# Side-chain swaps in a nanobody against an EVE domain protein

## The target and its site

The target is an EVE domain-containing protein from Eubacteriales, possibly a single domain of it.

Target sequence: MTSWVIPCNEKYYNHRDAFANLEYIDWRQSTNVEIGDEVYIYVGQSVGAILYKCNVINVDMNTCSDNDMEYNINGQLSTVGRYMRLKLVQSFEDGKFPRKALLENGLKTVQGPTKATEQLIAYLEQ

The site combines strands with adjoining loops, and the binder is a nanobody.

Starting nanobody: QVQLQESGGGSVQAGGSLRLSCVASGSVSRINIVDWYRQAPGKQRELVAGISRYGYTYYGDFVKGRFTISRDNAKNTVYLQMDSLKPEDTAVYYCAADTGNPYDLGDDYWGHGTQVTVSS

All structures are computed, and each outcome comes from comparing predictions, with nothing measured. Numbering runs sequentially along each chain and follows no antibody scheme.

At the start, the binder's CDR3 loop makes backbone hydrogen bonds to target Asn9 and lays Tyr103 against target Trp27 and Arg28. Binder Asp35 and Asp98 form salt bridges with target Lys11. CDR1 lies against target Tyr12, and CDR2 meets the target loop around Asn74. Each mutant is built on the running best and compared with it.

## CDR1 and the flanks of CDR3

The first mutant combines Asn32Leu in CDR1 with Gly100His in CDR3 and ranks far lower than the start. Originally, binder Asn32 rests against target Tyr12, to which the Gly100 backbone also hydrogen-bonds. The mutant cannot be placed reliably. Histidine may crowd a spot suited to glycine, but the effects of the two swaps cannot be separated.

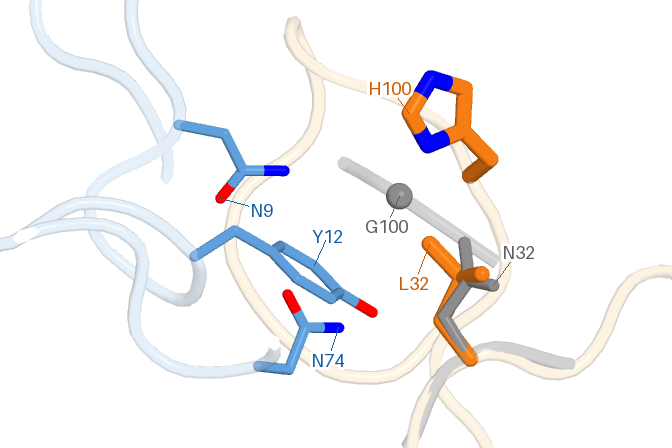
Gly100His and Asn32Leu are overlaid on the earlier pose, with old side chains gray, new ones orange, and target Asn9, Tyr12 and Asn74 blue. Dashes in these pictures mark polar contacts in a single prediction; the text counts only contacts that most of the models share.

Asp108Trp, in CDR3, is predicted to weaken binding. The aspartate has no steady contact with the target, yet with tryptophan the binding mode becomes uncertain. No lost contact of Asp108 explains this.

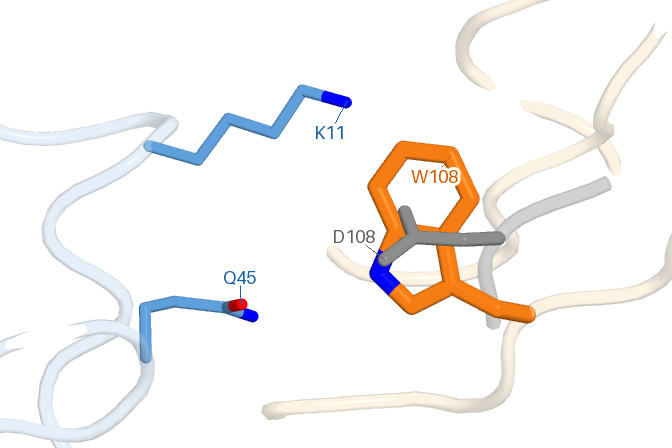
Asp108Trp is shown with target Lys11 and Gln45.

The CDR1 swap Ile33His ranks higher and becomes the running best. Isoleucine touches target Lys11, Tyr12 and Asn74, whereas histidine keeps only Tyr12 and Asn74. Its polar ring may suit these aromatic and amide neighbours. The gain could also be indirect: binder Pro102 picks up target Tyr13 and Leu77, although binder Asn32 and Gly100 lose their interactions with Tyr12, and Ser52 eases off Asn74.

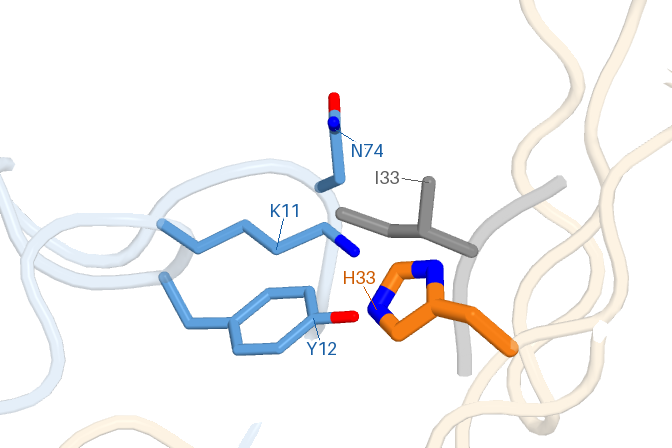
Ile33His appears beside target Lys11, Tyr12 and Asn74.

## The CDR2 tyrosines and the centre of CDR3

With Tyr54Arg in CDR2 and Leu105Phe in CDR3, the nanobody is less likely to bind, by the model. Arg54 exchanges the tyrosine's packing against target Gln76 and Leu77 for a hydrogen bond to the Gly75 backbone. Phe105 keeps the leucine's contacts with target Pro7, Asn9, Gly44 and Val110 and adds Cys8 and Tyr42, but drops the backbone hydrogen bond to Asn9. This pair alone does not show which swap is costly.

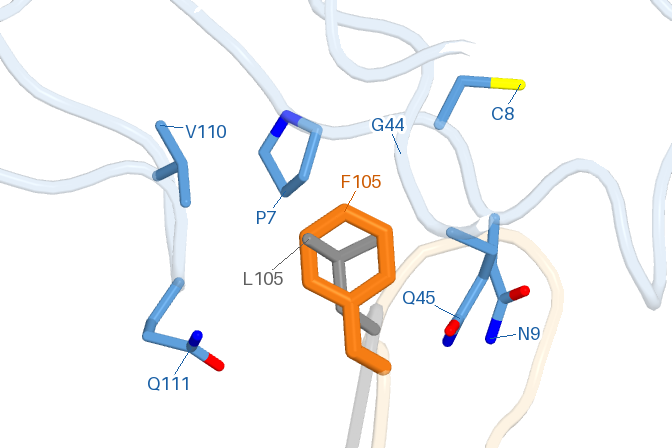
Leu105Phe is shown among target Pro7, Cys8, Asn9, Gly44 and Val110.

Pairing Tyr56Lys with Leu105Tyr is predicted to be severely damaging. Binder Tyr56 had covered target Asn74 and Gly75 while Leu105 sat on the strands, and with both changed no dependable pose emerges. Either losing the CDR2 ring or burying a hydroxyl at position 105 could be responsible.

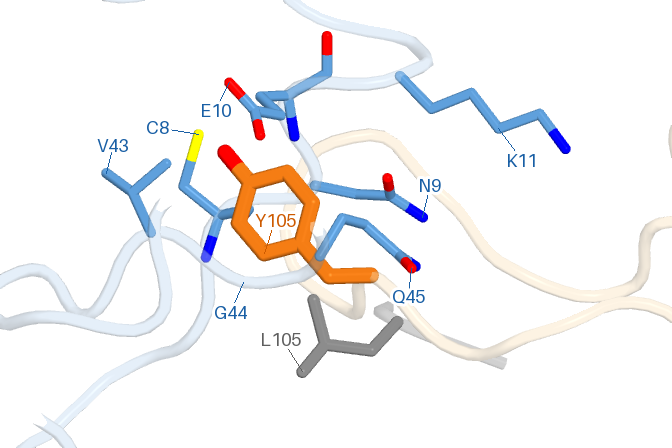
Leu105Tyr is overlaid on the earlier pose near target Cys8, Asn9, Val43 and Gly44.

Leu105Val on its own ranks far lower, and its position on the target is unresolved. Valine is shorter than leucine and branches next to the backbone, so it probably cannot fill the patch formed by target Pro7, Asn9, Gly44 and Val110. Hydrophobicity alone seems insufficient here.

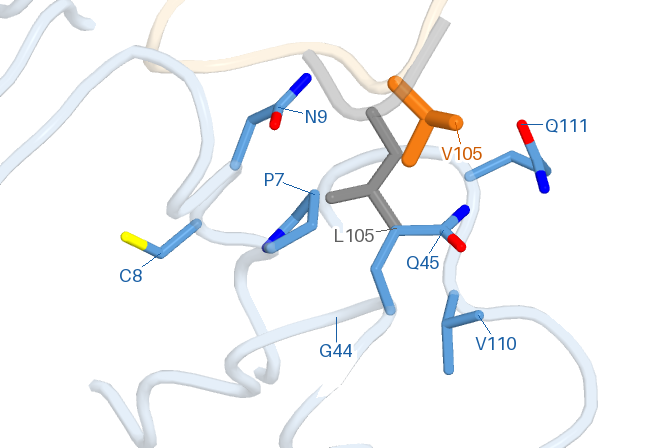
Leu105Val is drawn with target Pro7, Asn9, Gly44 and Val110.

Leu105Phe together with Asp108Thr is predicted to strengthen binding, and both swaps join His33 in the running best. Phenylalanine again gives up the backbone hydrogen bond to target Asn9 while reaching Cys8 and Tyr42. Binder Asp108 only grazes target Lys11, and threonine has no stable contact. Fuller coverage of the strands is a plausible cause, although neither swap is tested alone.

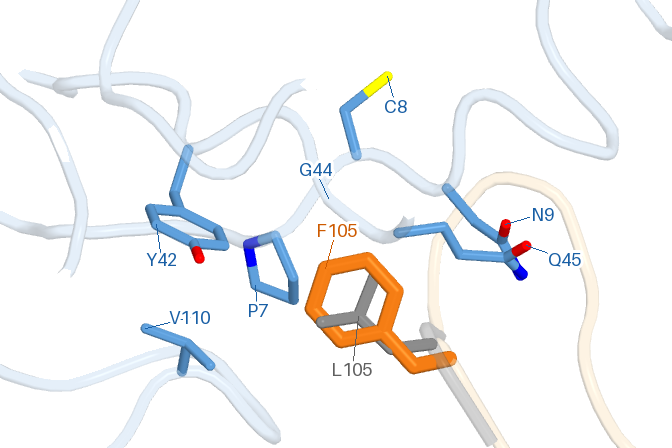
Leu105Phe is shown with target Pro7, Cys8, Asn9, Tyr42, Gly44 and Val110.

Tyr54Arg, now by itself, ranks far below the running best. Arginine leans on target Leu77 where tyrosine leaned on Gln76. Binder Tyr56 loses target Gly75 and binder Tyr58 loses target Asn74, while binder Tyr103 gains a hydrogen bond to Gln76. The ring at position 54 may help seat CDR2, which suggests that arginine also burdened its earlier pairing with Leu105Phe.

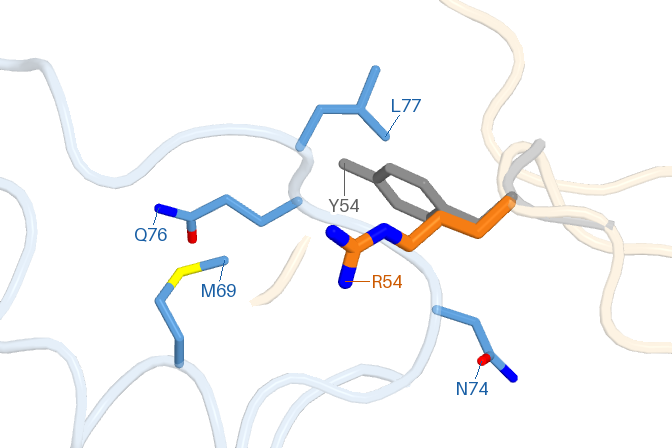
Tyr54Arg is shown near target Asn74, Gln76 and Leu77, with the old binder laid onto the new pose.

The CDR3 swap Asp104Phe is predicted to weaken binding sharply. The backbone hydrogen bond to target Asn9 survives, but the nanobody shifts, and its His33, Tyr54 and Tyr56 lose target Asn74, Gln76 and Gly75, respectively. The small, charged aspartate may help set the orientation of the whole binder.

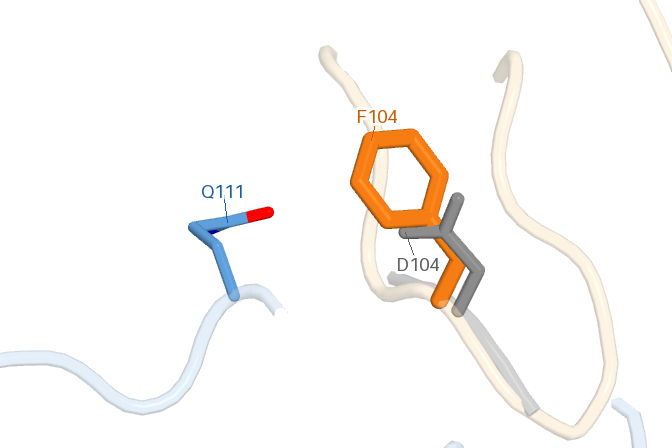
Asp104Phe appears with target Gln111.

Asn101Leu, also in CDR3, ranks lower. Both residues hydrogen-bond to target Asn9 through the backbone, so the contacts leave the difference unexplained.

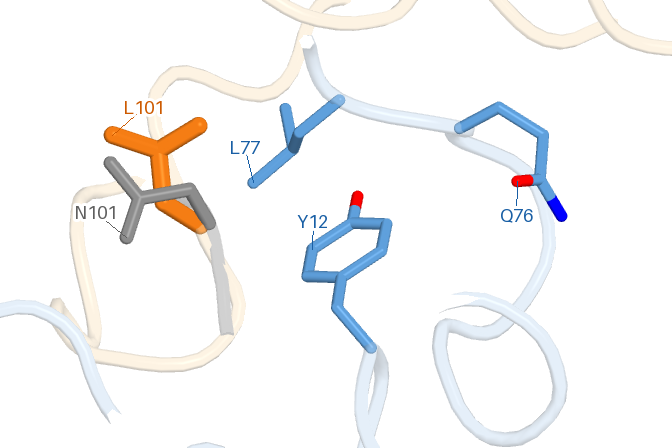
Asn101Leu is drawn with target Tyr12, Gln76 and Leu77.

## Around the target's Asn74 loop

In CDR2, Ser52Asn is predicted to be advantageous and is carried forward. Serine only brushes target Asn74 and Gly75, whereas asparagine hydrogen-bonds to the Asn74 backbone and rests against Leu77. The longer polar side chain appears to bridge a gap, outweighing the loss of contact between binder Tyr54 and target Gln76.

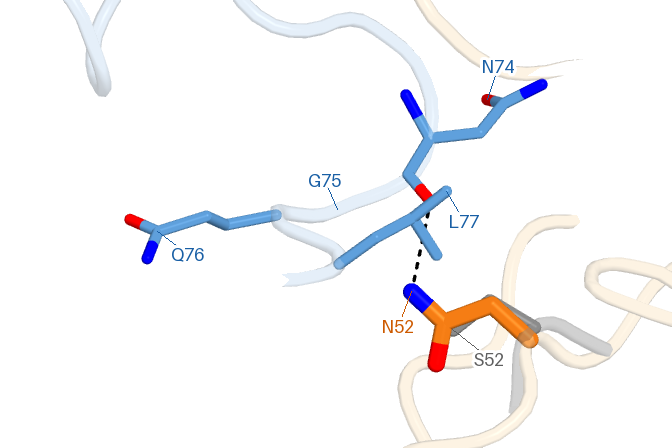
Ser52Asn is shown beside target Asn74, Gly75, Gln76 and Leu77.

Tyr58Trp makes the nanobody much less likely to bind, by the model. Tyrosine sits against target Asn74, which tryptophan scarcely meets. Binder His33 also loses Asn74, though it gains a hydrogen bond to target Tyr12, and binder Tyr54 and Pro102 regain target Gln76 and Leu77. The larger ring probably spoils the fit around Asn74, and new contacts elsewhere do not compensate.

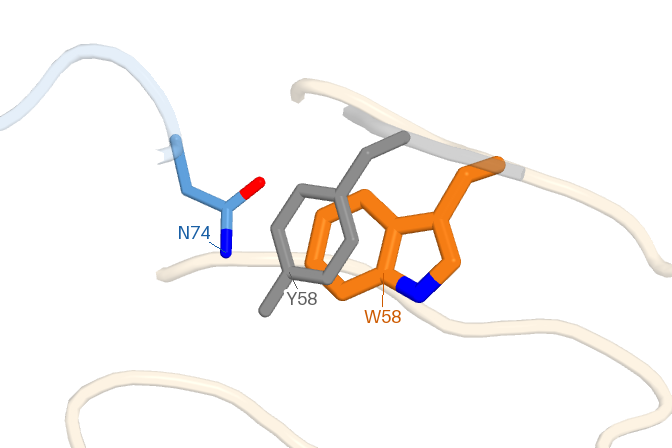
Tyr58Trp is shown with target Asn74.

A mutant carrying His33Phe and Tyr58His ranks far lower. Phe33 keeps the histidine's partners, target Tyr12 and Asn74, but His58 has no lasting contact. Binder Tyr56 also leaves Asn74, while Tyr54 regains target Gln76. A looser hold on Asn74 may again be the cause, though neither swap can be blamed individually.

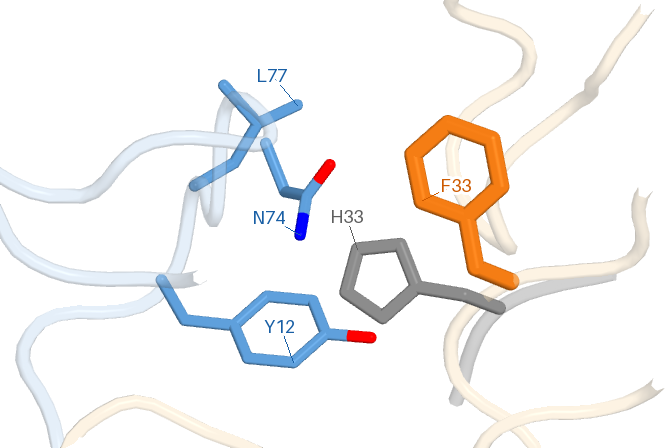
His33Phe appears with target Tyr12, Asn74 and Leu77.

## CDR3 at target Asn9 and the edge of CDR2

Pro102Gly is predicted to be damaging. The backbone-to-backbone hydrogen bond with target Asn9 remains, but the proline's packing against target Tyr12 and Tyr13 disappears. Binder Tyr103 takes up Tyr13, and Phe105 loses a contact with target Gln45. Proline likely supplies both a nonpolar surface and loop rigidity that glycine lacks.

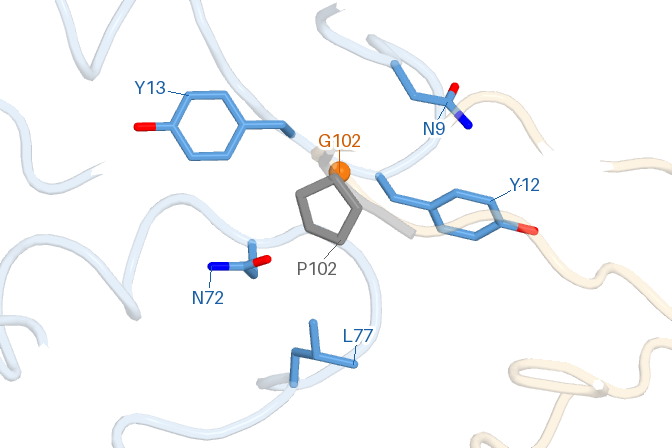
Pro102Gly is drawn with target Asn9, Tyr12 and Tyr13.

Phe105Glu greatly weakens predicted binding. The ring spans target Pro7, Cys8, Asn9, Tyr42, Gly44, Gln45 and Val110, while glutamate makes only a backbone hydrogen bond to Asn9. A carboxylate is costly to remove from water and presumably gains little on this largely nonpolar patch.

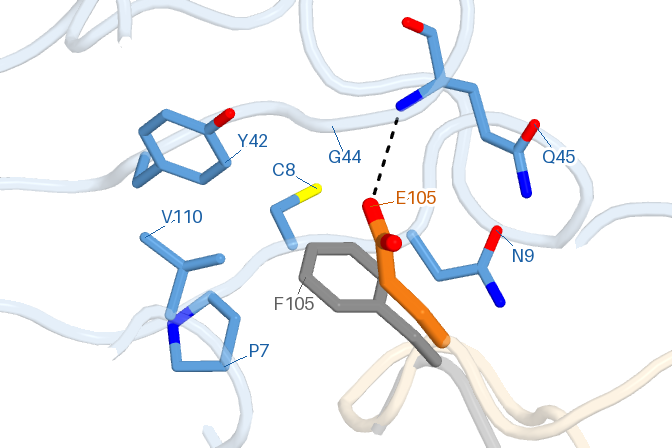
Phe105Glu is shown among target Pro7, Cys8, Asn9, Tyr42 and Val110.

Combining Asn101Tyr with Asp104Gln gives a mutant that ranks far lower. Both original residues use their backbones to hydrogen-bond to target Asn9, and the mutant has no well-defined placement. As with the earlier swaps at these positions, replacing short polar side chains may disturb the loop's shape, but each swap's share is unknown.

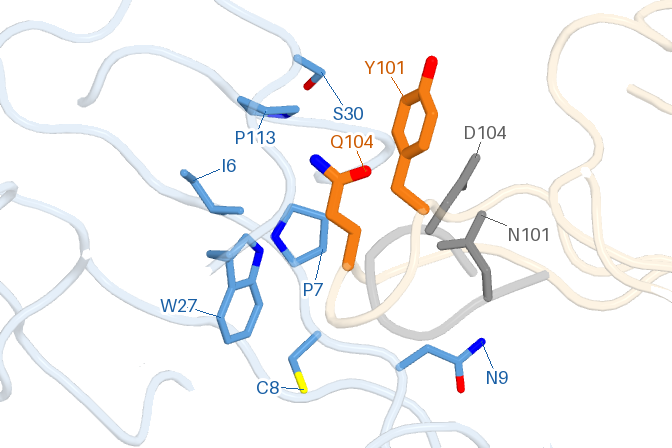
Asn101Tyr and Asp104Gln appear with target Pro7, Cys8, Asn9 and Trp27.

With Gly100Met, binding is far less likely, by the model. Glycine lies just within reach of target Asn9 and Tyr12, and methionine leaves the complex without a reliable arrangement. There may be no room for a large side chain, which would also fit the mutant containing Gly100His.

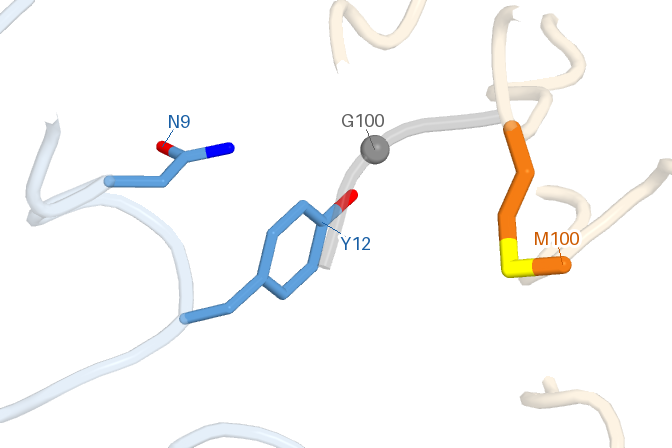
Gly100Met is overlaid on the earlier pose beside target Asn9 and Tyr12.

Back in CDR2, Tyr58Val is predicted to be highly damaging. Valine makes only glancing contact with target Asn74, where tyrosine packed. Tryptophan and histidine also lose this packing, so the position seems to need the particular reach and shape of tyrosine.

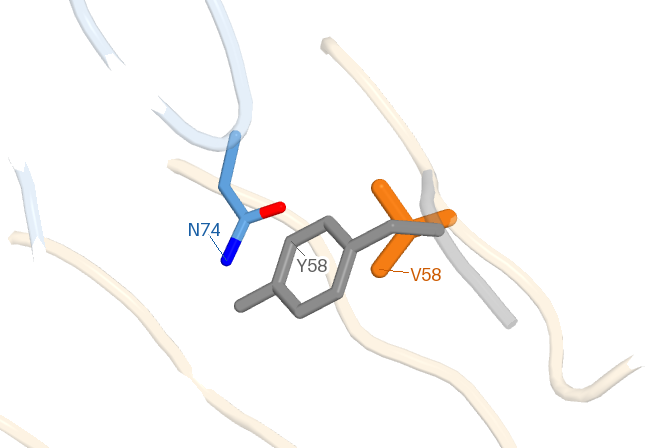
Tyr58Val is drawn with target Asn74.

## The whole interface

The best design overall carries Ile33His, Ser52Asn, Leu105Phe and Asp108Thr. It ranks far higher than the start, and its interface is predicted with confidence.

Final nanobody: QVQLQESGGGSVQAGGSLRLSCVASGSVSRINHVDWYRQAPGKQRELVAGINRYGYTYYGDFVKGRFTISRDNAKNTVYLQMDSLKPEDTAVYYCAADTGNPYDFGDTYWGHGTQVTVSS

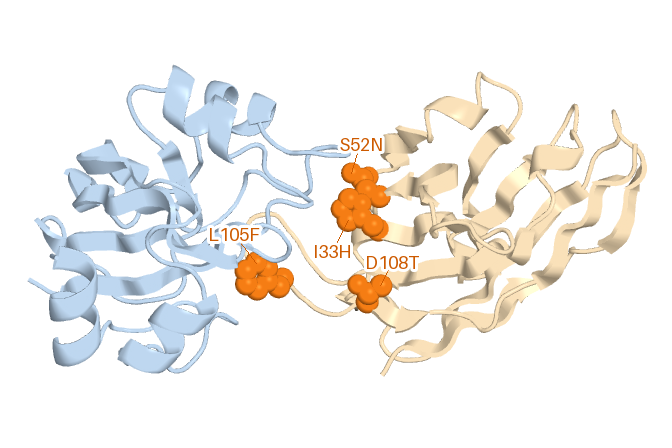
The final complex shows the target in pale blue and the binder in pale orange, with side chains that differ from the start as orange spheres.

On the target's strands, the predictions favor a large nonpolar side chain at binder position 105, with phenylalanine, accompanied by Thr108, faring best. They also favor a CDR3 that presents its backbone to target Asn9, with glycine at 100, short polar residues at 101 and 104, and proline at 102 against target Tyr12 and Tyr13. Binder Asp98 pairs with target Lys11 and binder Tyr103 covers target Trp27 and Arg28, though neither is varied.

At the target's Asn74 loop, the predictions favor histidine at binder position 33, asparagine at 52 to reach the target backbone, and tyrosines at 54 and 58, with less direct support for tyrosine at 56. They argue against valine or glutamate at 105, bulky residues at 100, 104 or 108, leucine at 101, glycine at 102, arginine at 54, and swaps that loosen the ring packing around target Asn74.